User: What is the target, and where is its binding site? These are the sequences.

Target: MAKENIVRDKSFKFSVRVVKLYQYLQAQKKEFVLSKQLLRSGTSVGAMVREAEHAETKVDFKHKMGIAQKEINETIYWLELLKETDYLTHEQFESICLDATEIIKLYYLYHKNHQNKHQSKQWLITVNGQ

Starting binder: MSEEEFKKFKEKAIELMKKFMKNLGMSEEEIEDILKMIEEANDDYELIILVNGIIHQIEKKYGIENEEADRIIEFAVKRFEEIEKEQ

Structure prediction before any mutation:
Amino acid sequence: MAKENIVRDKSFKFSVRVVKLYQYLQAQKKEFVLSKQLLRSGTSVGAMVREAEHAETKVDFKHKMGIAQKEINETIYWLELLKETDYLTHEQFESICLDATEIIKLYYLYHKNHQNKHQSKQWLITVNGQ
Amino acid sequence: MSEEEFKKFKEKAIELMKKFMKNLGMSEEEIEDILKMIEEANDDYELIILVNGIIHQIEKKYGIENEEADRIIEFAVKRFEEIEKEQ
Repeated sequence: MAKENIVRDKSFKFSVRVVKLYQYLQAQKKEFVLSKQLLRSGTSVGAMVREAEHAETKVDFKHKMGIAQKEINETIYWLELLKETDYLTHEQFESICLDATEIIKLYYLYHKNHQNKHQSKQWLITVNGQ
Repeated sequence: MSEEEFKKFKEKAIELMKKFMKNLGMSEEEIEDILKMIEEANDDYELIILVNGIIHQIEKKYGIENEEADRIIEFAVKRFEEIEKEQ
């Protein structure tokens, strides 16, 4: 069995959690503006990791993973704003941001791992996007 | 029952995404690559994530405001609500 995509699985679960948070913000808090931004950036995290798996070239793969990293950072920004405007409690914010931080960390480790060995398996490559 | 609903959801999502991308003048190759990923989605959550996330990236790339994109995103989120109620 191939080494499964921990980054893929975590990114997907994070995106699902973002969709659930979006629904909560709309239904329970009647927040309709920031939550749309959160939804878009948060689902792009999962989608871009998935799209990178279909990349035909290393350049395309690096680009898609770089986009995923940017979307994680943007998602954290919207979460901070939602907390600062009292739509999320500190506890809710911390819980979701821990998930995002874990993905950033895993993405960094995958980049380091790729430096040394070349595998025949499907690779997730970290992109040096700022 | 639930498999039938997913199949209908996927077929509609593909239709909407294809129309959206064609209206933007995206190349046939780009459109086919994206639709292939969508076709490979295995459940509602995966499809919802892909549709919303890909639309976001397309909007960023082309720098557009687009009511069609908003409609597709709302279509996908509505499916999420339906799934959550079935639990």

Advisor: The target is a four-helix bundle protein from Bacteroidota, and this sequence may be one domain of it. The site is a helical surface mixing nonpolar side chains, such as F12 and V16, with charged ones, such as R40 and E71. The starting design is an 87-residue minibinder that the model cannot place reliably on the target. All the structures and outcomes here come from computational predictions of the interface, not from measurements.

User: What happens with E to H at position 46 and F to W at position 80 of the binder?

Advisor: Predicted binding is essentially unchanged, so the starting design remains the incumbent, the best so far. The mutations remove a negative charge from helix 3 and enlarge an aromatic side chain on helix 4. Neither design has a dependable placement, so there are no contacts to compare.

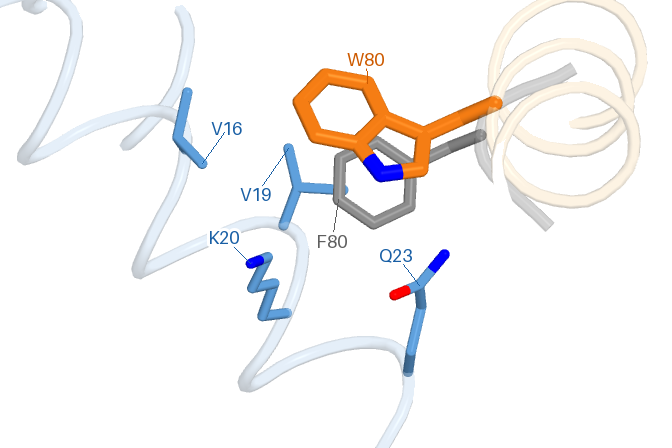
F to W at binder position 80 near target V16, V19, K20 and Q23, with the old side chain gray, the new one orange and target residues blue. The close-ups each come from a single predicted structure, whose polar contacts are dashed; a bond that most other predictions lack is treated as absent in the text.

User: How about I to L at position 73?

Advisor: The candidate is predicted to bind worse and is dropped. Leucine keeps the size and greasiness of this helix 4 residue but moves its branch point. With the docking still uncertain, no contact explains the loss.

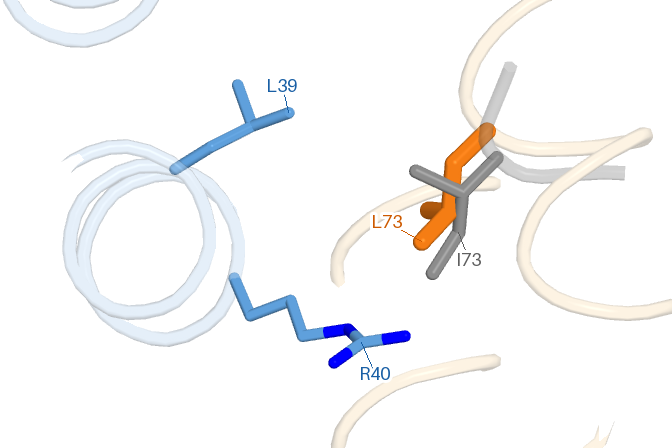
I to L at binder position 73, beside target L39 and R40.

User: And K to L at position 60?

Advisor: Predicted affinity decreases, so lysine stays. A flexible, positively charged side chain on helix 3 becomes a nonpolar one, but neither version is placed well enough to show which difference matters.

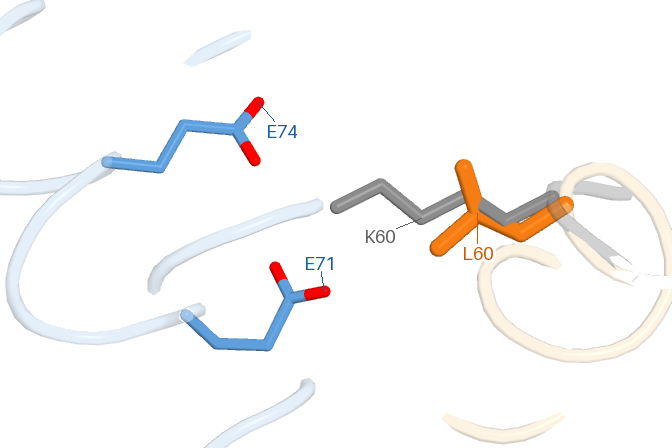
K to L at binder position 60, with target E71 and E74.

User: What does F to Y at position 80 do?

Advisor: It makes the design less likely to bind, by the model, and phenylalanine is kept. Tyrosine adds a hydroxyl to the ring, which can be costly to bury. That is only a possible cause, since the binding mode is unresolved.

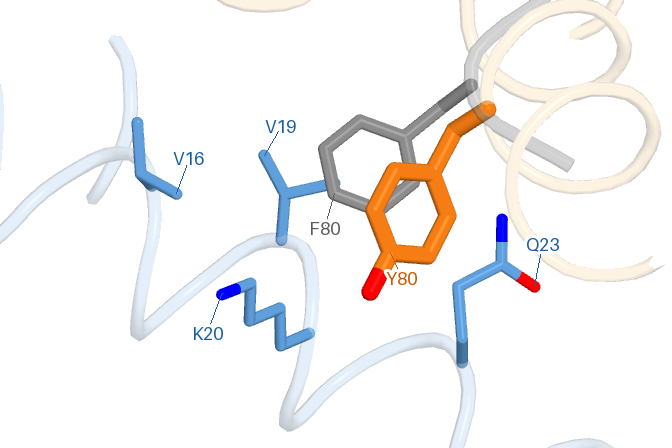
F to Y at binder position 80, near target V16, V19, K20 and Q23.

User: What about D to N at position 70?

Advisor: This candidate is predicted to bind worse than the incumbent and is set aside. Asparagine preserves the shape of the helix 4 aspartate while removing its charge. The charge may therefore be useful, though no trustworthy contact shows how.

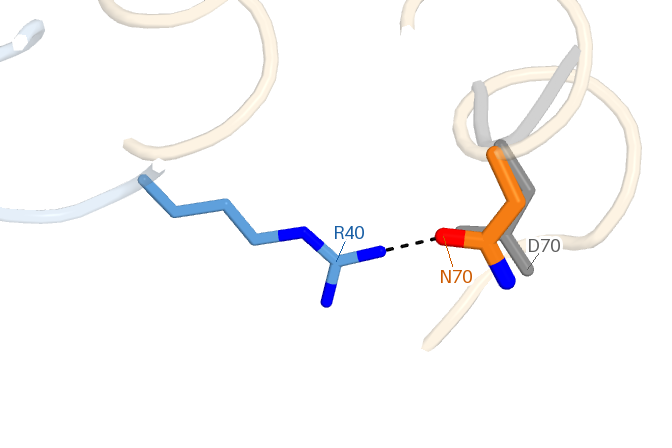
D to N at binder position 70, next to target R40.

User: How does K to Q at position 60 compare?

Advisor: Predicted affinity falls, and the incumbent holds. Glutamine is polar and leucine is not, yet both do worse than lysine. Their shared lack of positive charge is a plausible reason, although the complex remains too uncertain to confirm it.

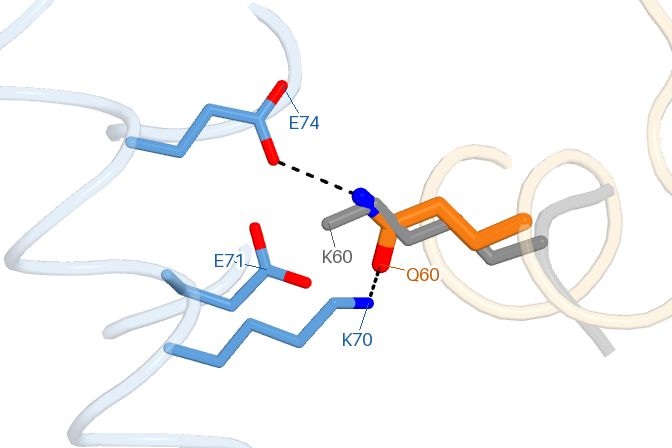
K to Q at binder position 60, with target K70, E71 and E74.

User: Suppose we combine M to L at position 37 with E to Y at position 59?

Advisor: The candidate is about as likely to bind, by the model, and is not adopted. Helix 2 gains a branched side chain, and helix 3 trades an acid for an aromatic ring. The binder still finds no convincing position, so little can be said about either mutation.

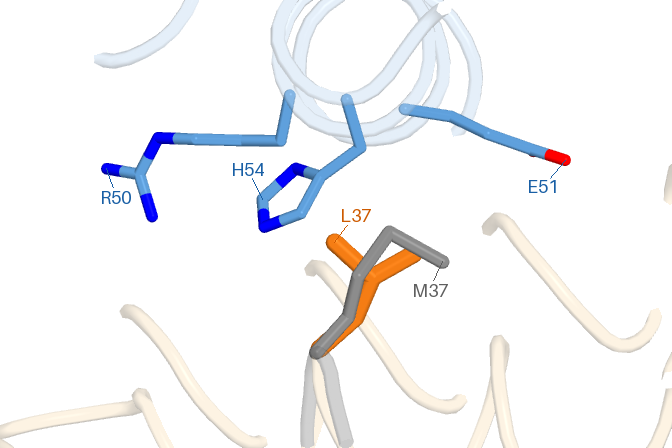
M to L at binder position 37, near target R50, E51 and H54.

User: What comes of I to V at position 49?

Advisor: Predicted affinity increases, and this candidate becomes the incumbent. The binder now docks in a well-defined way, with V49 on helix 3 nestled against target F12, S15, T43 and G46. Valine is one carbon smaller than isoleucine and still nonpolar. It probably lets the helix settle into the shallow space over the target's glycine, although the isoleucine version offers no reliable contacts for comparison.

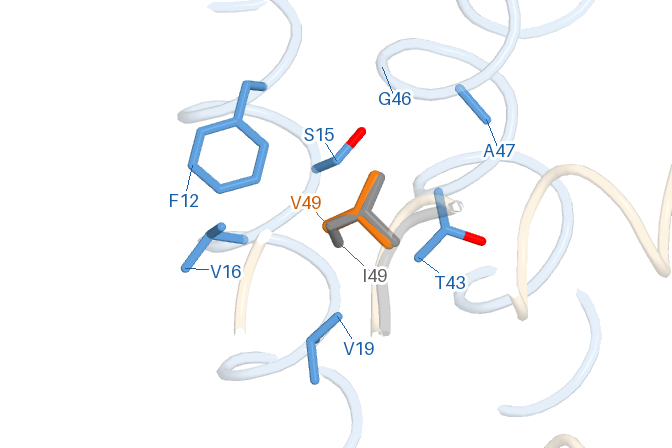
I to V at binder position 49, among target F12, S15, V16, V19, T43, G46 and A47.

User: With V49 in place, what about E to S at position 40?

Advisor: Predicted binding hardly moves, so glutamate stays. On helix 2, binder E40 hydrogen bonds to target H54. Serine gives that up and instead hydrogen bonds with target R50, including through backbone. One polar attachment seems to substitute for another.

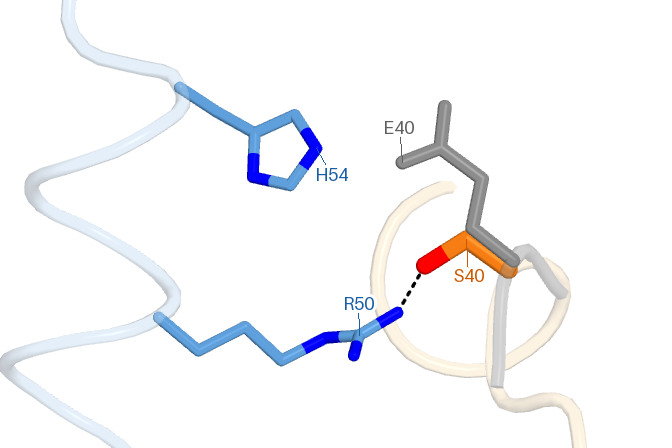
E to S at binder position 40, with target R50 and H54.

User: And L to Q at position 50 together with F to Y at position 80?

Advisor: The candidate is far less likely to bind, by the model, and is discarded. In the incumbent, L50 lies against target A47 and R50, while F80 rests on V16, V19, K20 and Q23. After the mutations, the model can no longer settle on a complex. Both add polar groups where nonpolar side chains were packed, which may be the trouble. Tyrosine was unfavorable alone on the starting design, but the share of each mutation here is unknown.

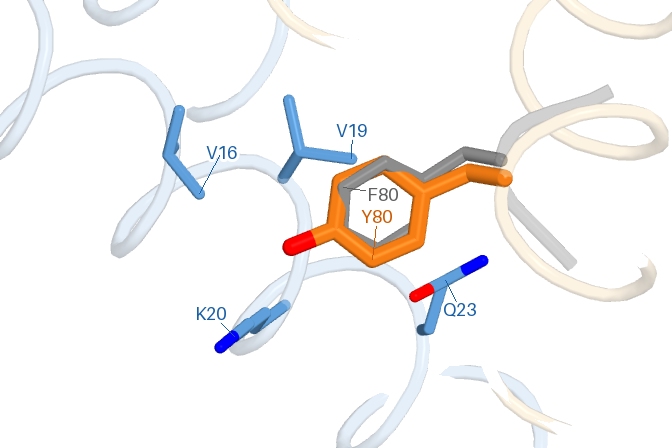
F to Y at binder position 80, facing target V16, V19, K20 and Q23.

User: What about D to V at position 43 with Y to F at position 45?

Advisor: Predicted affinity drops sharply, and neither is kept. Binder D43, in a loop, only grazes target F12, while Y45 on helix 3 covers F12 and V16. The candidate loses its defined placement. Aspartates just before a helix often stabilize its start, so valine might disturb the binder's own structure, but the missing tyrosine hydroxyl could also matter.

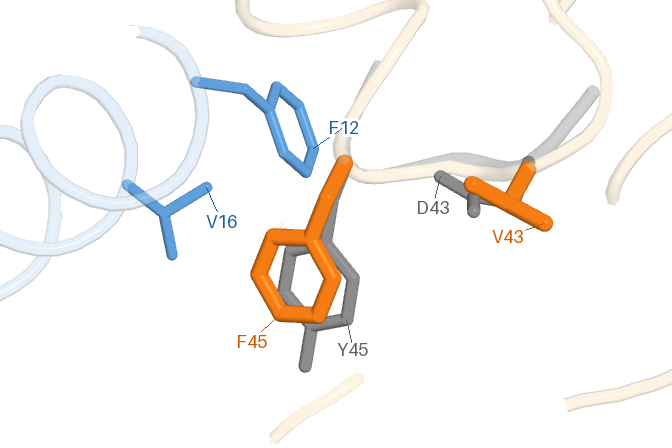
Y to F at binder position 45 and D to V at position 43, overlaid on the incumbent's pose near target F12 and V16.

User: How does N to I at position 52 fare?

Advisor: It is predicted to bind far better, making it the new incumbent. The asparagine on helix 3 touches target T43, whereas isoleucine keeps that contact and also reaches L39. A leucine and a threonine's methyl group are natural partners for a hydrocarbon side chain. The gain likely comes from covering this patch without burying a polar amide.

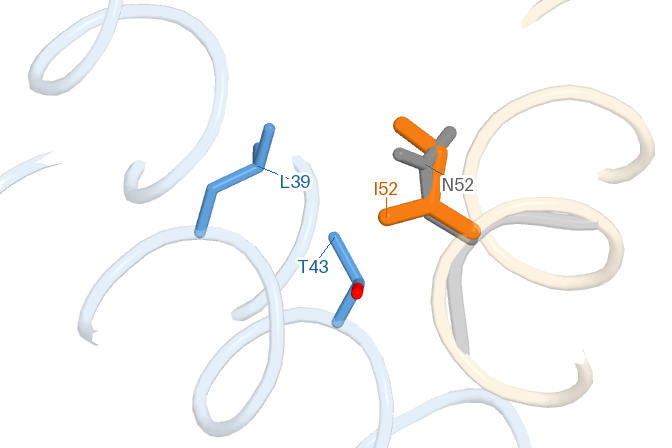
N to I at binder position 52, against target L39 and T43.

User: What if we pair L to A at position 47 with Q to E at position 57?

Advisor: There is no clear change in predicted affinity, so the incumbent stands. Both positions are on helix 3, but 47 has no consistent contact with the target in either form. Binder Q57 hydrogen bonds to target S44 and E71 and leans on M48. Glutamate keeps the S44 bond and packs against S44, M48, I67 and E71, but puts its negative charge near E71 and no longer hydrogen bonds to it. The backbone bond from binder G53 to target S44 also disappears. The added packing may offset these costs.

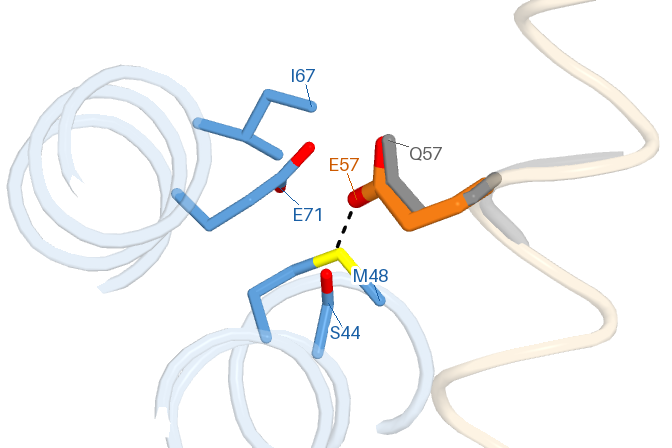
Q to E at binder position 57, with target S44, M48, I67 and E71.

User: And I to V at position 73?

Advisor: The design becomes less likely to bind, by the model, so isoleucine remains. I73 presses against target R40, while the shorter valine only brushes L39 and R40. Since the equally sized leucine also did worse on the starting design, both reach and shape appear to matter.

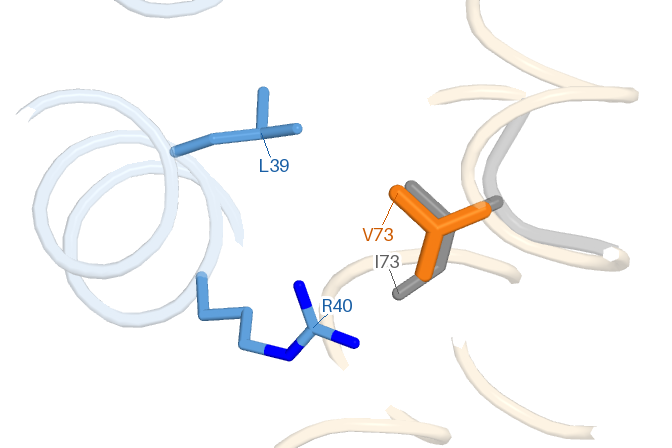
I to V at binder position 73, beside target L39 and R40.

User: What about M to F at position 37 plus L to M at position 50?

Advisor: This pair is predicted to bind better and takes over as the incumbent. Binder M37 contacts target R50, E51 and H54, and phenylalanine retains E51 and H54. At position 50, methionine sits against target A47 and R50, as leucine does. A flat ring may suit the histidine, and a flexible chain may fit better along the arginine. The contacts alone do not explain the gain, and neither mutation can be credited separately.

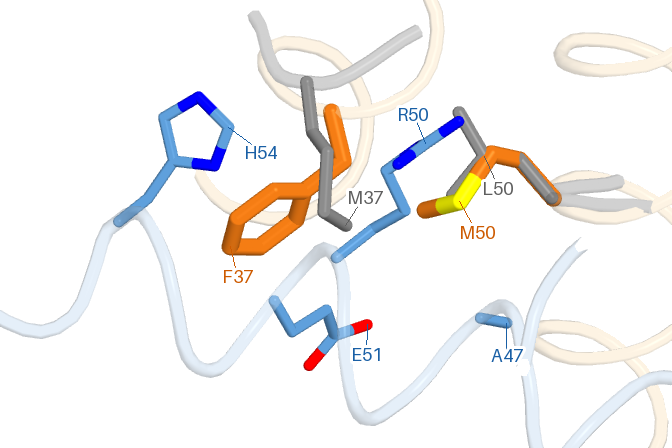
M to F at binder position 37 and L to M at position 50, with target A47, R50, E51 and H54.

User: What does Y to K at position 45 do?

Advisor: Predicted binding stays level, and tyrosine is retained. Lysine keeps contact with target V16 but loses F12 and brings its positive charge near target K20. That looks unfavorable, so the contacts do not account well for the tie. An aromatic ring seems not to be essential here.

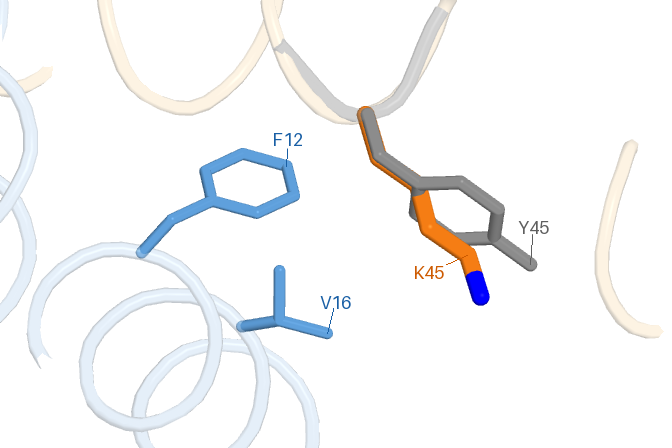
Y to K at binder position 45, near target F12 and V16.

User: And Y to K at position 45 combined with Q to E at position 57?

Advisor: The candidate is predicted to bind about as well as the incumbent and does not replace it. Binder K45 again touches target V16 without F12. Binder E57 hydrogen bonds to target S44 and packs against S44, M48 and I67, but sits near the like charge of E71. The glutamine's bond to E71 and the G53 backbone bond to S44 are lost. Both positions appear tolerant of these changes.

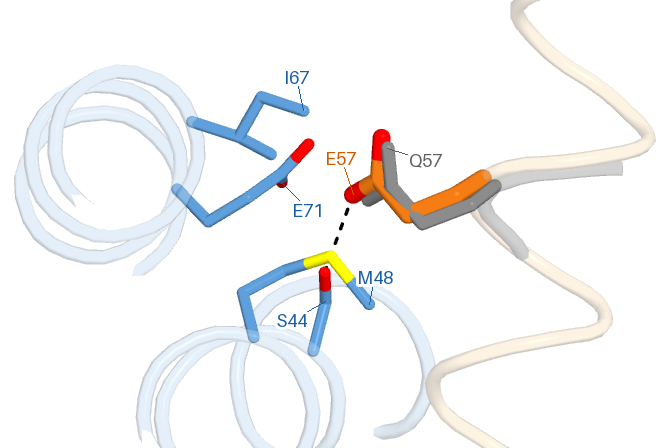
Q to E at binder position 57, among target S44, M48, I67 and E71.

User: Which design is best overall?

Advisor: It carries M to F at position 37, I to V at position 49, L to M at position 50 and N to I at position 52. It is predicted to bind far better than the starting design, with a confidently modelled interface.

Final binder: MSEEEFKKFKEKAIELMKKFMKNLGMSEEEIEDILKFIEEANDDYELIVMVIGIIHQIEKKYGIENEEADRIIEFAVKRFEEIEKEQ

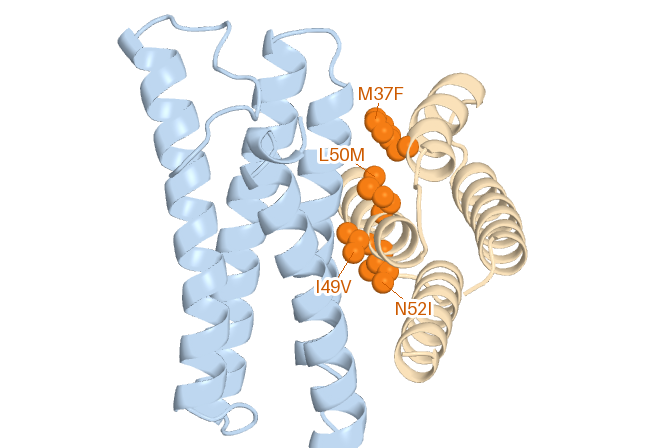
The whole final complex, with the target pale blue, the binder pale orange and side chains that differ from the start as orange spheres.

User: So what does this target want from a binder?

Advisor: The predictions favor a closely fitted, nonpolar middle on binder helix 3. That means a small valine at 49 over target F12 and G46, isoleucine at 52 against L39 and T43, and methionine at 50 along A47 and R50, favored together with phenylalanine at 37 beside H54. Binder G53 makes backbone hydrogen bonds to target T43 and S44. On helix 4, the model prefers isoleucine at 73 against target R40 and phenylalanine at 80 over V16 and V19, while V77 contacts Y22.

Complementary charges surround this core in the final model. Binder E46 forms a salt bridge with target R50, binder E59 and D70 with target R40, and binder K60 with target E71, to which binder H56 and Q57 also hydrogen bond. Those pairings may explain the earlier losses at 60 and 70. Positions 40, 45, 47 and 57 tolerate some variation.

The predictions argue against neutralizing 60 or 70, putting leucine or valine at 73, using tyrosine at 80, or returning to a larger isoleucine at 49 or a polar asparagine at 52. They also disfavor glutamine at 50 combined with tyrosine at 80, and valine at 43 combined with phenylalanine at 45.